# Reading a minibinder's interface with HmoA, swap by swap

The surface this binder covers on HmoA, a bacterial heme-degrading monooxygenase, runs along a helix and onto a neighboring strand and loop. It mixes nonpolar side chains with charged ones and exposed backbone. The binder is a helical protein of 68 residues.

Target sequence: MIHIWATVEIGDLEKFVGVFATAGARARRQHGSRSSRVFAVPGDPSQVRVLFEWDSREAFEGFLNDPEVRATMQSSGTVGRPDFLFLDALADLPG

Starting binder sequence: SVLEEAPDMLRALVGEFVEWARENIPPGDKEEYAREGREYMRIAVPVVLHRAREKLLRENFGPEAARQ

Backbone model:
């Protein structure tokens, strides 16, 4: 299991939510996404961050390389390609 | 008009879900429809409220108010 920090620029927020939470959610589940946490950047309506948990890097790369997923992403209300940072979890702390 | 944008945005997002569900959830499968709808609303509602709050603050009090 891996974590991925996605940086996403939004051109059309309603389209992004509509795709991310429907076709996008189904596609992520099919490819091994375990969870998605979505964050706004205060004061910047064009910016979203997503913290993903995925089964593996191979599963995530398979998701990105799936032609159906690529087609879905092209009409997903985002500007350009999201930036993906792969992360190793070190700890969960109460404070 | 800013105060009315949240209902309009939510209506648009509900419409997106309904259209997607018509193509992707078998007619009459109420359990799948309810499950997918709940998951969809977990993101749609907070996003709409966040956008409405930021627009209201910016338009009535200036851009800096939206940053807190």
């Amino acid at each position: 299991m891996i974590h991925i920090w996605a940086t996403v620029e939004i051109g059309d927020l309603e389209k992004f939510v509509g795709v991310f939470a429907t076709a996008g959610a189904r596609a992520r589940r099919q490819h091994g996404s375990r969870s998605s946490r979505v964050f706004a950047v205060p004061g910047d309506p064009s910016q979203v961050r997503v913290l993903f948990e995925w089964d593996s890097r191979e599963a995530f790369e398979g998701f990105l390389n799936d032609p159906e997923v690529r087609a879905t992403m092209q009409s997903s209300g985002t500007v350009g390609r999201p930036d993906f940072l792969f992360l190793d979890a070190l700890a969960d702390l109460p404070g | 008009s800013v105060l009315e944008e949240a209902p309009d945005m939510l209506r648009a997002l509900v419409g997106e879900f309904v259209e997607w569900a018509r193509e992707n959830i078998p007619p009459g499968d109420k359990e799948e429809y309810a499950r997918e709808g709940r998951e969809y609303m977990r993101i749609a509602v907070p996003v709409v409220l966040h956008r409405a709050r930021e627009k209201l603050l910016r338009e009535n009090f200036g851009p800096e108010a939206a940053r807190q």

Every effect described here is judged from a predicted interface, so both structures and outcomes are computed, not measured. Each mutant is compared with the baseline, the best design up to that point.

## H50L

Q: H50L: keep or toss, binding-wise?

A: Toss; predicted binding worsens. His50, on the binder's second helix, rests against target Ala40. Leucine might seem a natural partner for alanine, but the mutant has no reliably modelled position on the target. The flat shape or polarity of histidine may matter here.

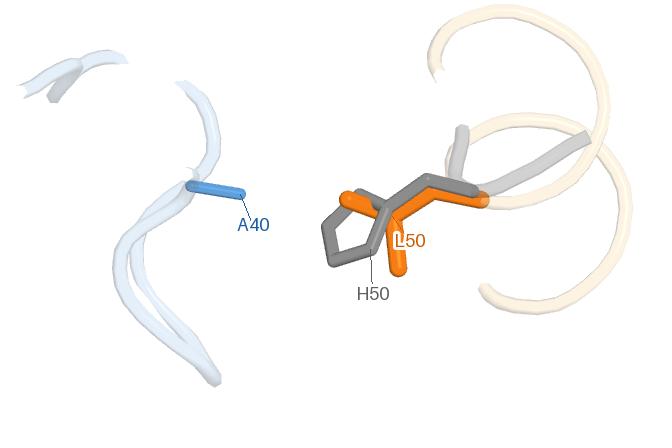
H50L beside target Ala40, with the old side chain in gray, the new one in orange and the target in blue. In every panel, a dashed line is a polar contact in that particular model; the discussion ignores those that don't recur across predictions.

## E32P

Q: Is predicted binding preserved, improved, or reduced following E32P?

A: Greatly reduced. Binder Glu32 forms a salt bridge with target Arg26, and with proline the binder finds no convincing placement. Proline removes the charge and lacks the backbone NH used in helical hydrogen bonds, so it may also disturb the second helix.

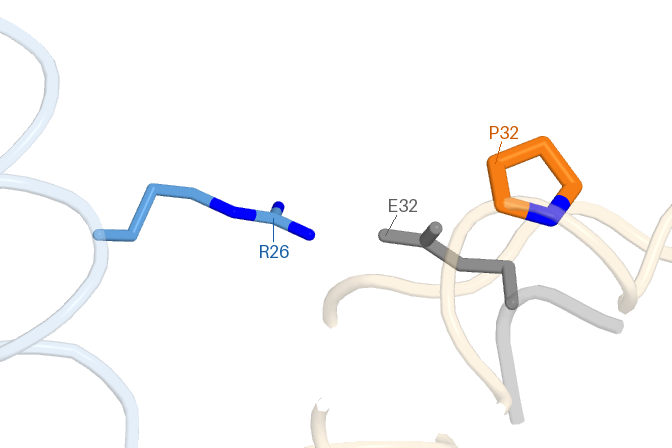
E32P laid onto the baseline's pose, near target Arg26.

## W20V

Q: Does predicted binding rise after W20V?

A: No, it falls steeply. Trp20, on the binder's first helix, lies across target Thr22, Ala23 and Arg26. The valine mutant cannot be placed with confidence. Valine is much shorter, and its branch near the backbone suits helices poorly; either could contribute.

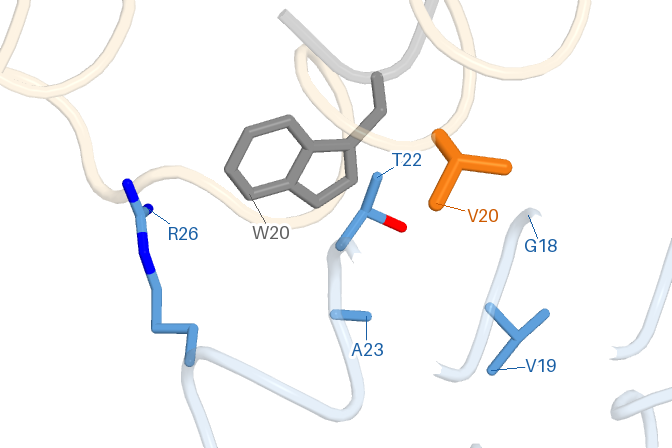
W20V laid onto the baseline's pose, with target residues including Thr22, Ala23 and Arg26.

## A12R

Q: Keep or toss A12R?

A: Keep; predicted binding improves, and this mutant becomes the baseline. Ala12, on the binder's first helix, only grazes target Glu14. Arginine is long enough to reach that carboxylate and forms a salt bridge, which probably explains the gain, even though binder Trp20 loses touch with target Ala23.

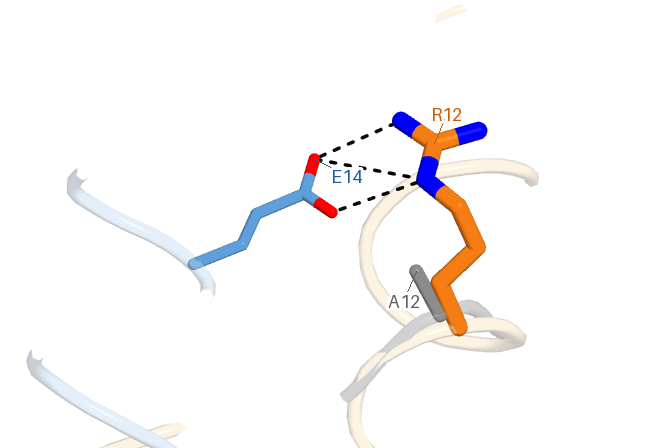
A12R beside target Glu14.

## E54H

Q: Does E54H preserve, improve, or reduce binding?

A: It reduces predicted binding. Glu54, on the binder's second helix, hydrogen-bonds to the backbone of target Gly43. Histidine instead leans on target Gly43 and Pro45. Binder Arg51 gains contact with that proline too, but binder Tyr40 leaves target Gly18, and binder Ala66 loses its backbone hydrogen bond to target Gly43. Extra packing seems a poor trade for two hydrogen bonds to this loop.

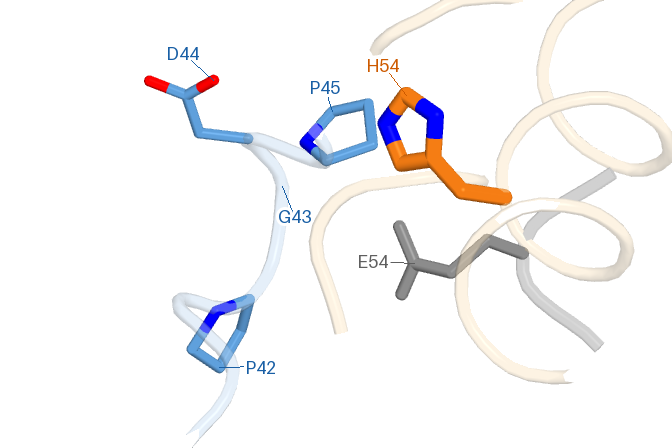
E54H with target Pro42, Gly43, Asp44 and Pro45.

## N24L

Q: Is binding expected to rise after N24L?

A: No, it drops sharply. Asn24, on the binder's first helix, makes a backbone hydrogen bond with target Arg26, and leucine leaves the complex without a dependable arrangement. A nonpolar side chain may be unwelcome beside that charged group, though the contacts cannot confirm it.

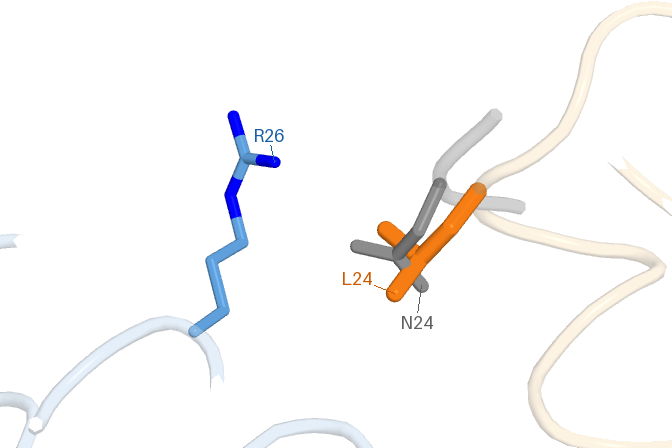
N24L near target Arg26.

## W20A

Q: W20A: one to keep or one to toss?

A: Toss; modelled binding worsens. Binder Trp20 now touches target Thr22 and Arg26, whereas alanine reaches only the threonine. The salt bridge from binder Glu32 to target Arg26 also goes, while binder Asn24 and Ile43 gain contacts with target Arg26 and Val17, respectively. The ring may help hold the arginine in place. Alanine costs less than valine does against the earlier baseline, perhaps because it suits a helix better.

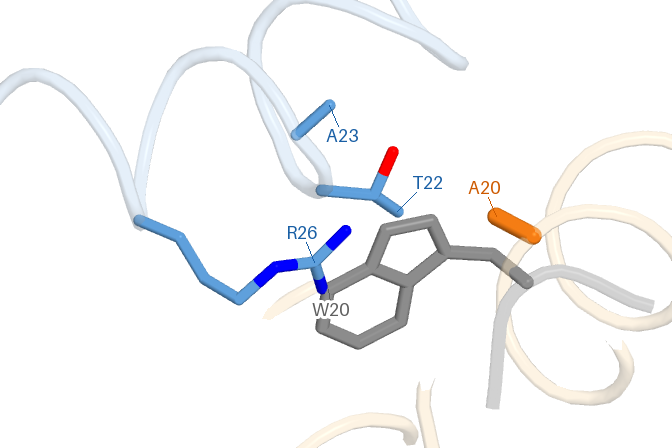
W20A with target Thr22, Ala23 and Arg26.

## E54Q

Q: Is predicted binding preserved, improved, or reduced following E54Q?

A: Improved, so the baseline becomes A12R/E54Q. Binder Gln54 retains glutamate's hydrogen bond to the backbone of target Gly43 and adds contact with target Pro42. Given the histidine result, removing the negative charge does not appear sufficient. Glutamine probably works because it has the same reach and preserves the bond.

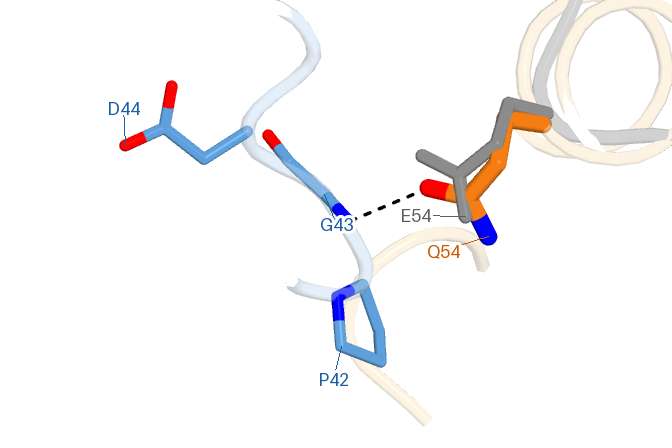
E54Q with target Pro42, Gly43 and Asp44.

## W20E

Q: Does W20E raise computed binding?

A: No, it lowers it greatly. Without the binder's ring against target Thr22 and Arg26, no trustworthy complex emerges. Glutamate could in principle pair with the arginine, but all three replacements suggest that this site prefers a broad aromatic surface.

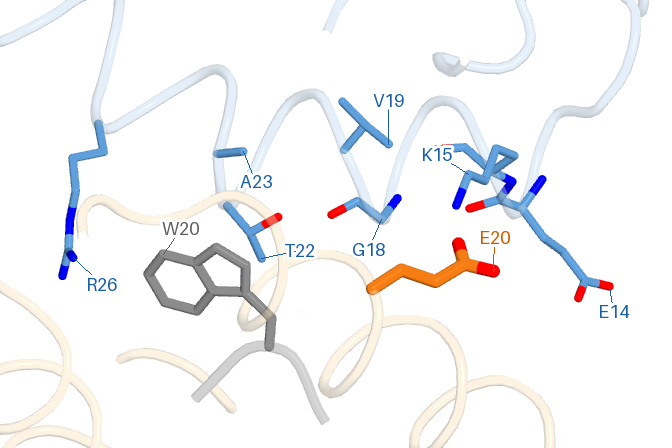
W20E laid onto the baseline's pose, with target residues including Thr22, Ala23 and Arg26.

## I43D

Q: I43D: keep or toss, binding-wise?

A: Toss; predicted binding is far worse. Ile43, on the binder's second helix, nestles against target Phe20 and Val38, and the mutant's placement is uncertain. Burying aspartate there would strip water from a charge with no partner to compensate, a likely reason for the loss.

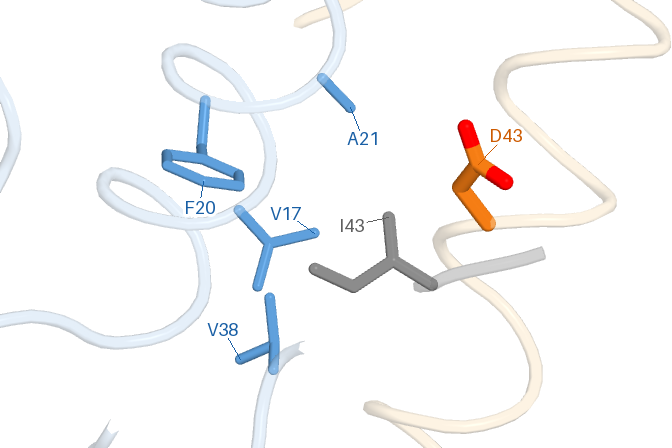
I43D with target Val17, Phe20, Ala21 and Val38.

## N24D

Q: Is binding preserved, improved, or reduced by N24D?

A: Much reduced, in the prediction. Binder Asp24 keeps the backbone hydrogen bond with target Arg26. Binder Glu16 even gains a salt bridge to target Lys15 and contact with target Gly18, and binder Trp20 regains target Ala23. These contacts do not explain the loss.

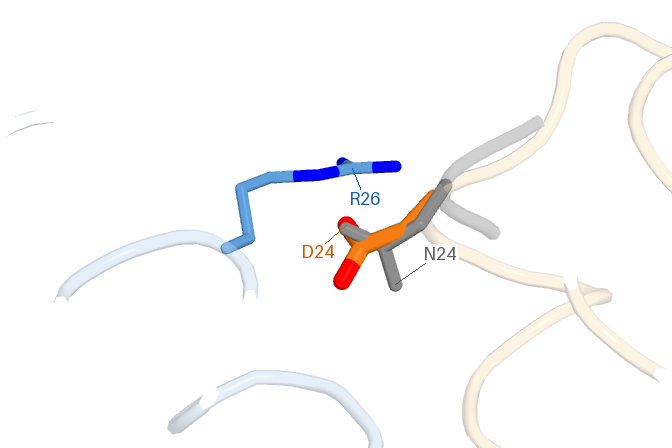
N24D near target Arg26.

## E16R

Q: Does predicted binding rise after E16R?

A: Yes, by a large margin, and the swap joins the baseline. Glu16, on the binder's first helix, has no consistent partner. Arginine lies against target Glu14 and Lys15, and a salt bridge appears between binder Glu39 and target Arg29. Reversing the charge may relieve repulsion from target Glu14 while the longer side chain adds packing, though binder Arg16 itself shows no salt bridge.

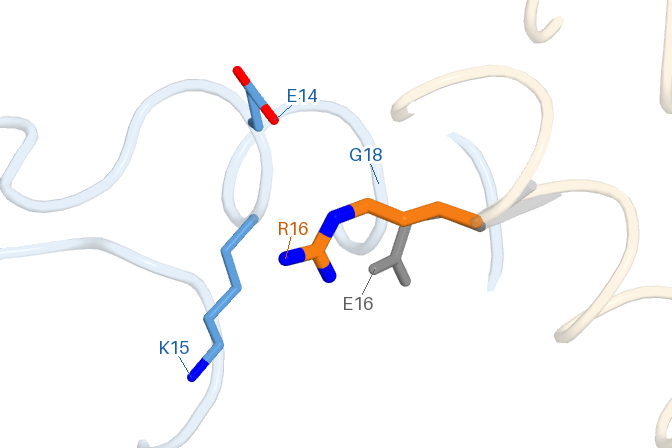
E16R with target Glu14, Lys15 and Gly18.

## Y40F

Q: Keep or toss Y40F?

A: Toss; computed binding weakens. Tyr40, on the binder's second helix, covers target Gly18, Ala21 and Thr22, and phenylalanine holds only the last two. Binder Ile43 gains contact with target Val17 and Phe20, but binder Arg16 leaves target Glu14, and binder Glu39 loses its bridge to target Arg29. The hydroxyl may help set how the helices sit.

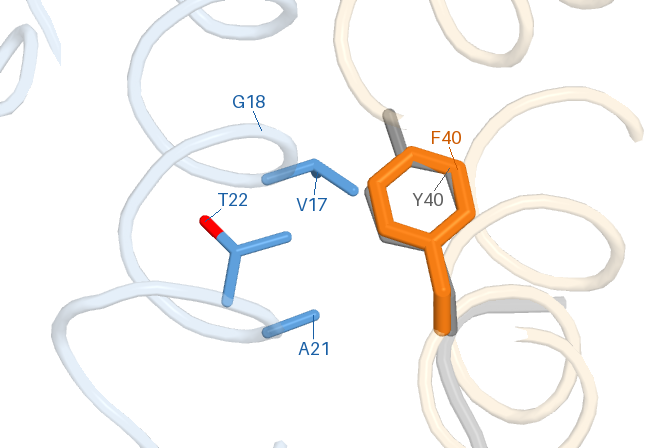
Y40F with target Val17, Gly18, Ala21 and Thr22.

## R51T

Q: Is modelled binding preserved, improved, or reduced following R51T?

A: Roughly preserved, so the baseline stays. By now Arg51, on the binder's second helix, only brushes target Leu13, as does threonine. Binder Tyr40 gains contact with target Val17 while binder Met9 loses target Leu13. The long, charged side chain appears to add little.

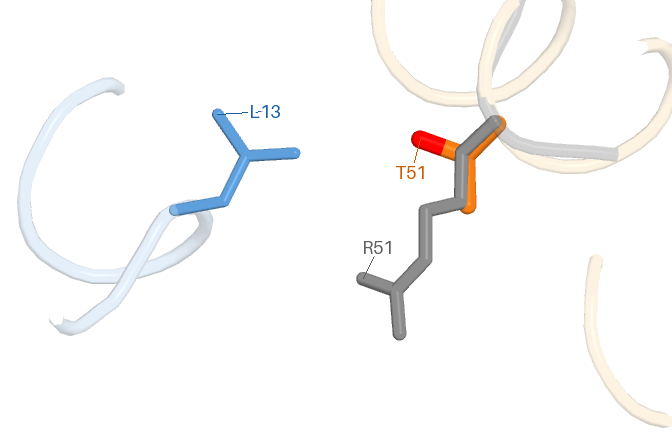
R51T near target Leu13.

## L13A

Q: Is binding expected to rise after L13A in the binder?

A: No, it falls a long way. The binder's Leu13, on its first helix, presses against target Glu14 and Val17. With alanine, the binding geometry becomes uncertain, plausibly because a methyl group leaves a gap where leucine fills the interface.

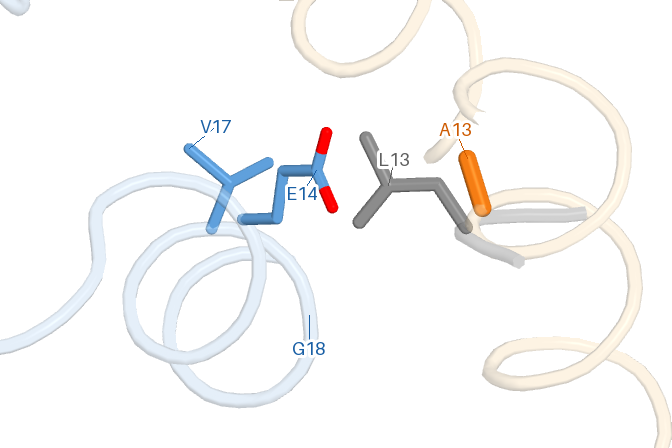
The binder's L13A with target Glu14, Val17 and Gly18.

## R51F

Q: R51F: keep or toss?

A: Toss; predicted binding worsens. Where binder Arg51 skims target Leu13, phenylalanine settles against both that residue and target Pro45. However, binder Glu39 loses its bridge to target Arg29, and binder Gln54 loses contact with target Pro42. Since threonine is tolerated, the rigid ring is a likelier cause than the missing charge.

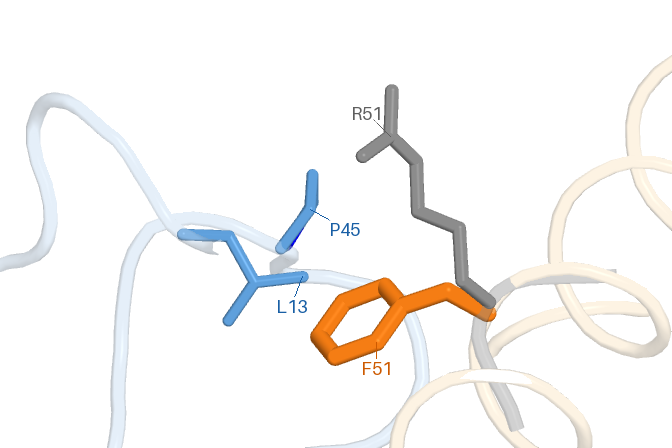
R51F with target Leu13 and Pro45.

## R67K

Q: Does R67K preserve, improve, or reduce binding?

A: Predicted binding is about the same, and the baseline keeps arginine. On the binder's third helix, both side chains make only glancing contact with target Pro42 and Gly43. Little change is reasonable for a peripheral swap that retains the charge.

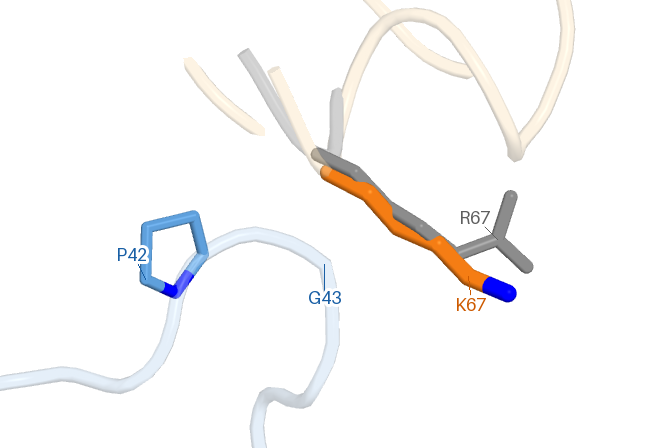
R67K near target Pro42 and Gly43.

## A44S

Q: Does computed binding rise after A44S?

A: No, it falls. Ala44, on the binder's second helix, scarcely reaches target Val17, and serine does likewise, while binder Ile43 gains contact with target Val17 and Phe20. The contacts offer no clear cause, though a hydroxyl may be poorly suited to this nonpolar patch.

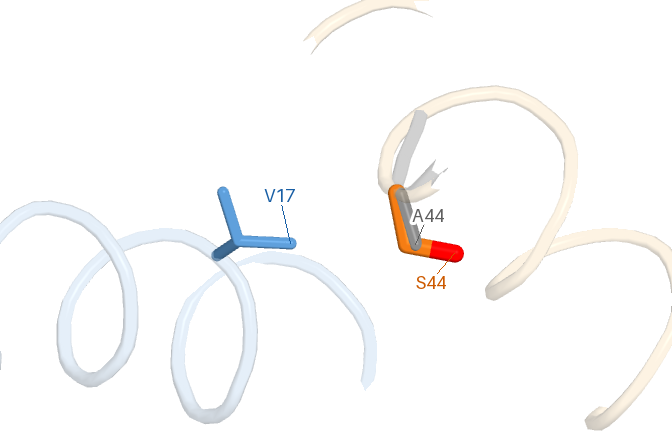
A44S near target Val17.

## A66W

Q: A66W: keep or toss, binding-wise?

A: Toss; modelled binding is much worse. Ala66, on the binder's third helix, shares a backbone-to-backbone hydrogen bond with target Gly43, whereas tryptophan merely rests against that glycine. Binder Gln54 loses both its bond to target Gly43 and its contact with target Pro42, and binder Glu39 parts from target Arg29. The bulky ring probably holds the binder away from the loop.

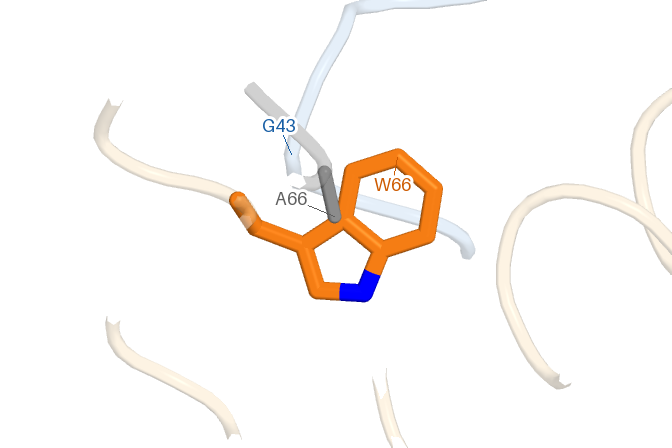
A66W beside target Gly43.

## What HmoA wants from a binder

The best design is A12R/E16R/E54Q, whose predicted binding is far better than the start's and whose interface is confidently modelled.

Final binder sequence: SVLEEAPDMLRRLVGRFVEWARENIPPGDKEEYAREGREYMRIAVPVVLHRARQKLLRENFGPEAARQ

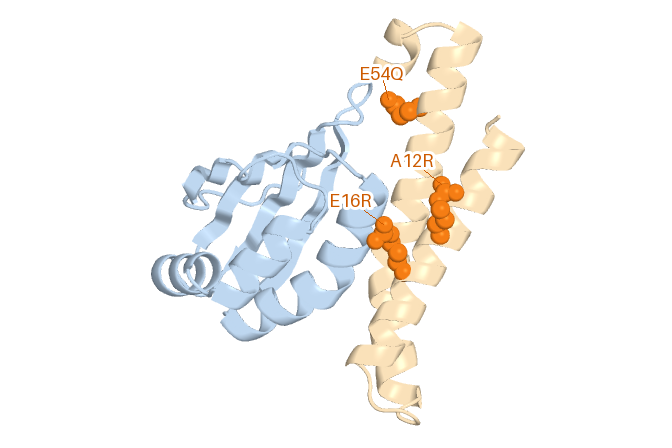
The whole final complex, with the target in pale blue, the binder in pale orange and the A12R/E16R/E54Q side chains as orange spheres.

The predictions favor complementary charges along the target helix. Near target Glu14, that means long, positive side chains at binder positions 12 and 16. Farther along, the acidic binder residues Glu32, Glu36 and Glu39 meet target Arg26 and Arg29, although only position 32 of these is probed by a swap.

Between the charges, the predictions favor close nonpolar and aromatic packing: binder Leu13 against target Val17, binder Ile43 against target Val38, and binder Trp20 and Tyr40 around target Thr22. The binder's Asn24, Ala44 and His50 also outperform the replacements tried, for less certain reasons.

At the target loop, the preferred arrangement preserves two hydrogen bonds to the Gly43 backbone, using glutamine at binder position 54 and a small residue at 66. Binder positions 51 and 67 tolerate threonine and lysine, respectively. The predictions disfavor shrinking the nonpolar anchors, burying a charge, putting proline in the second helix or crowding the loop with rings, even when a ring brings new contacts.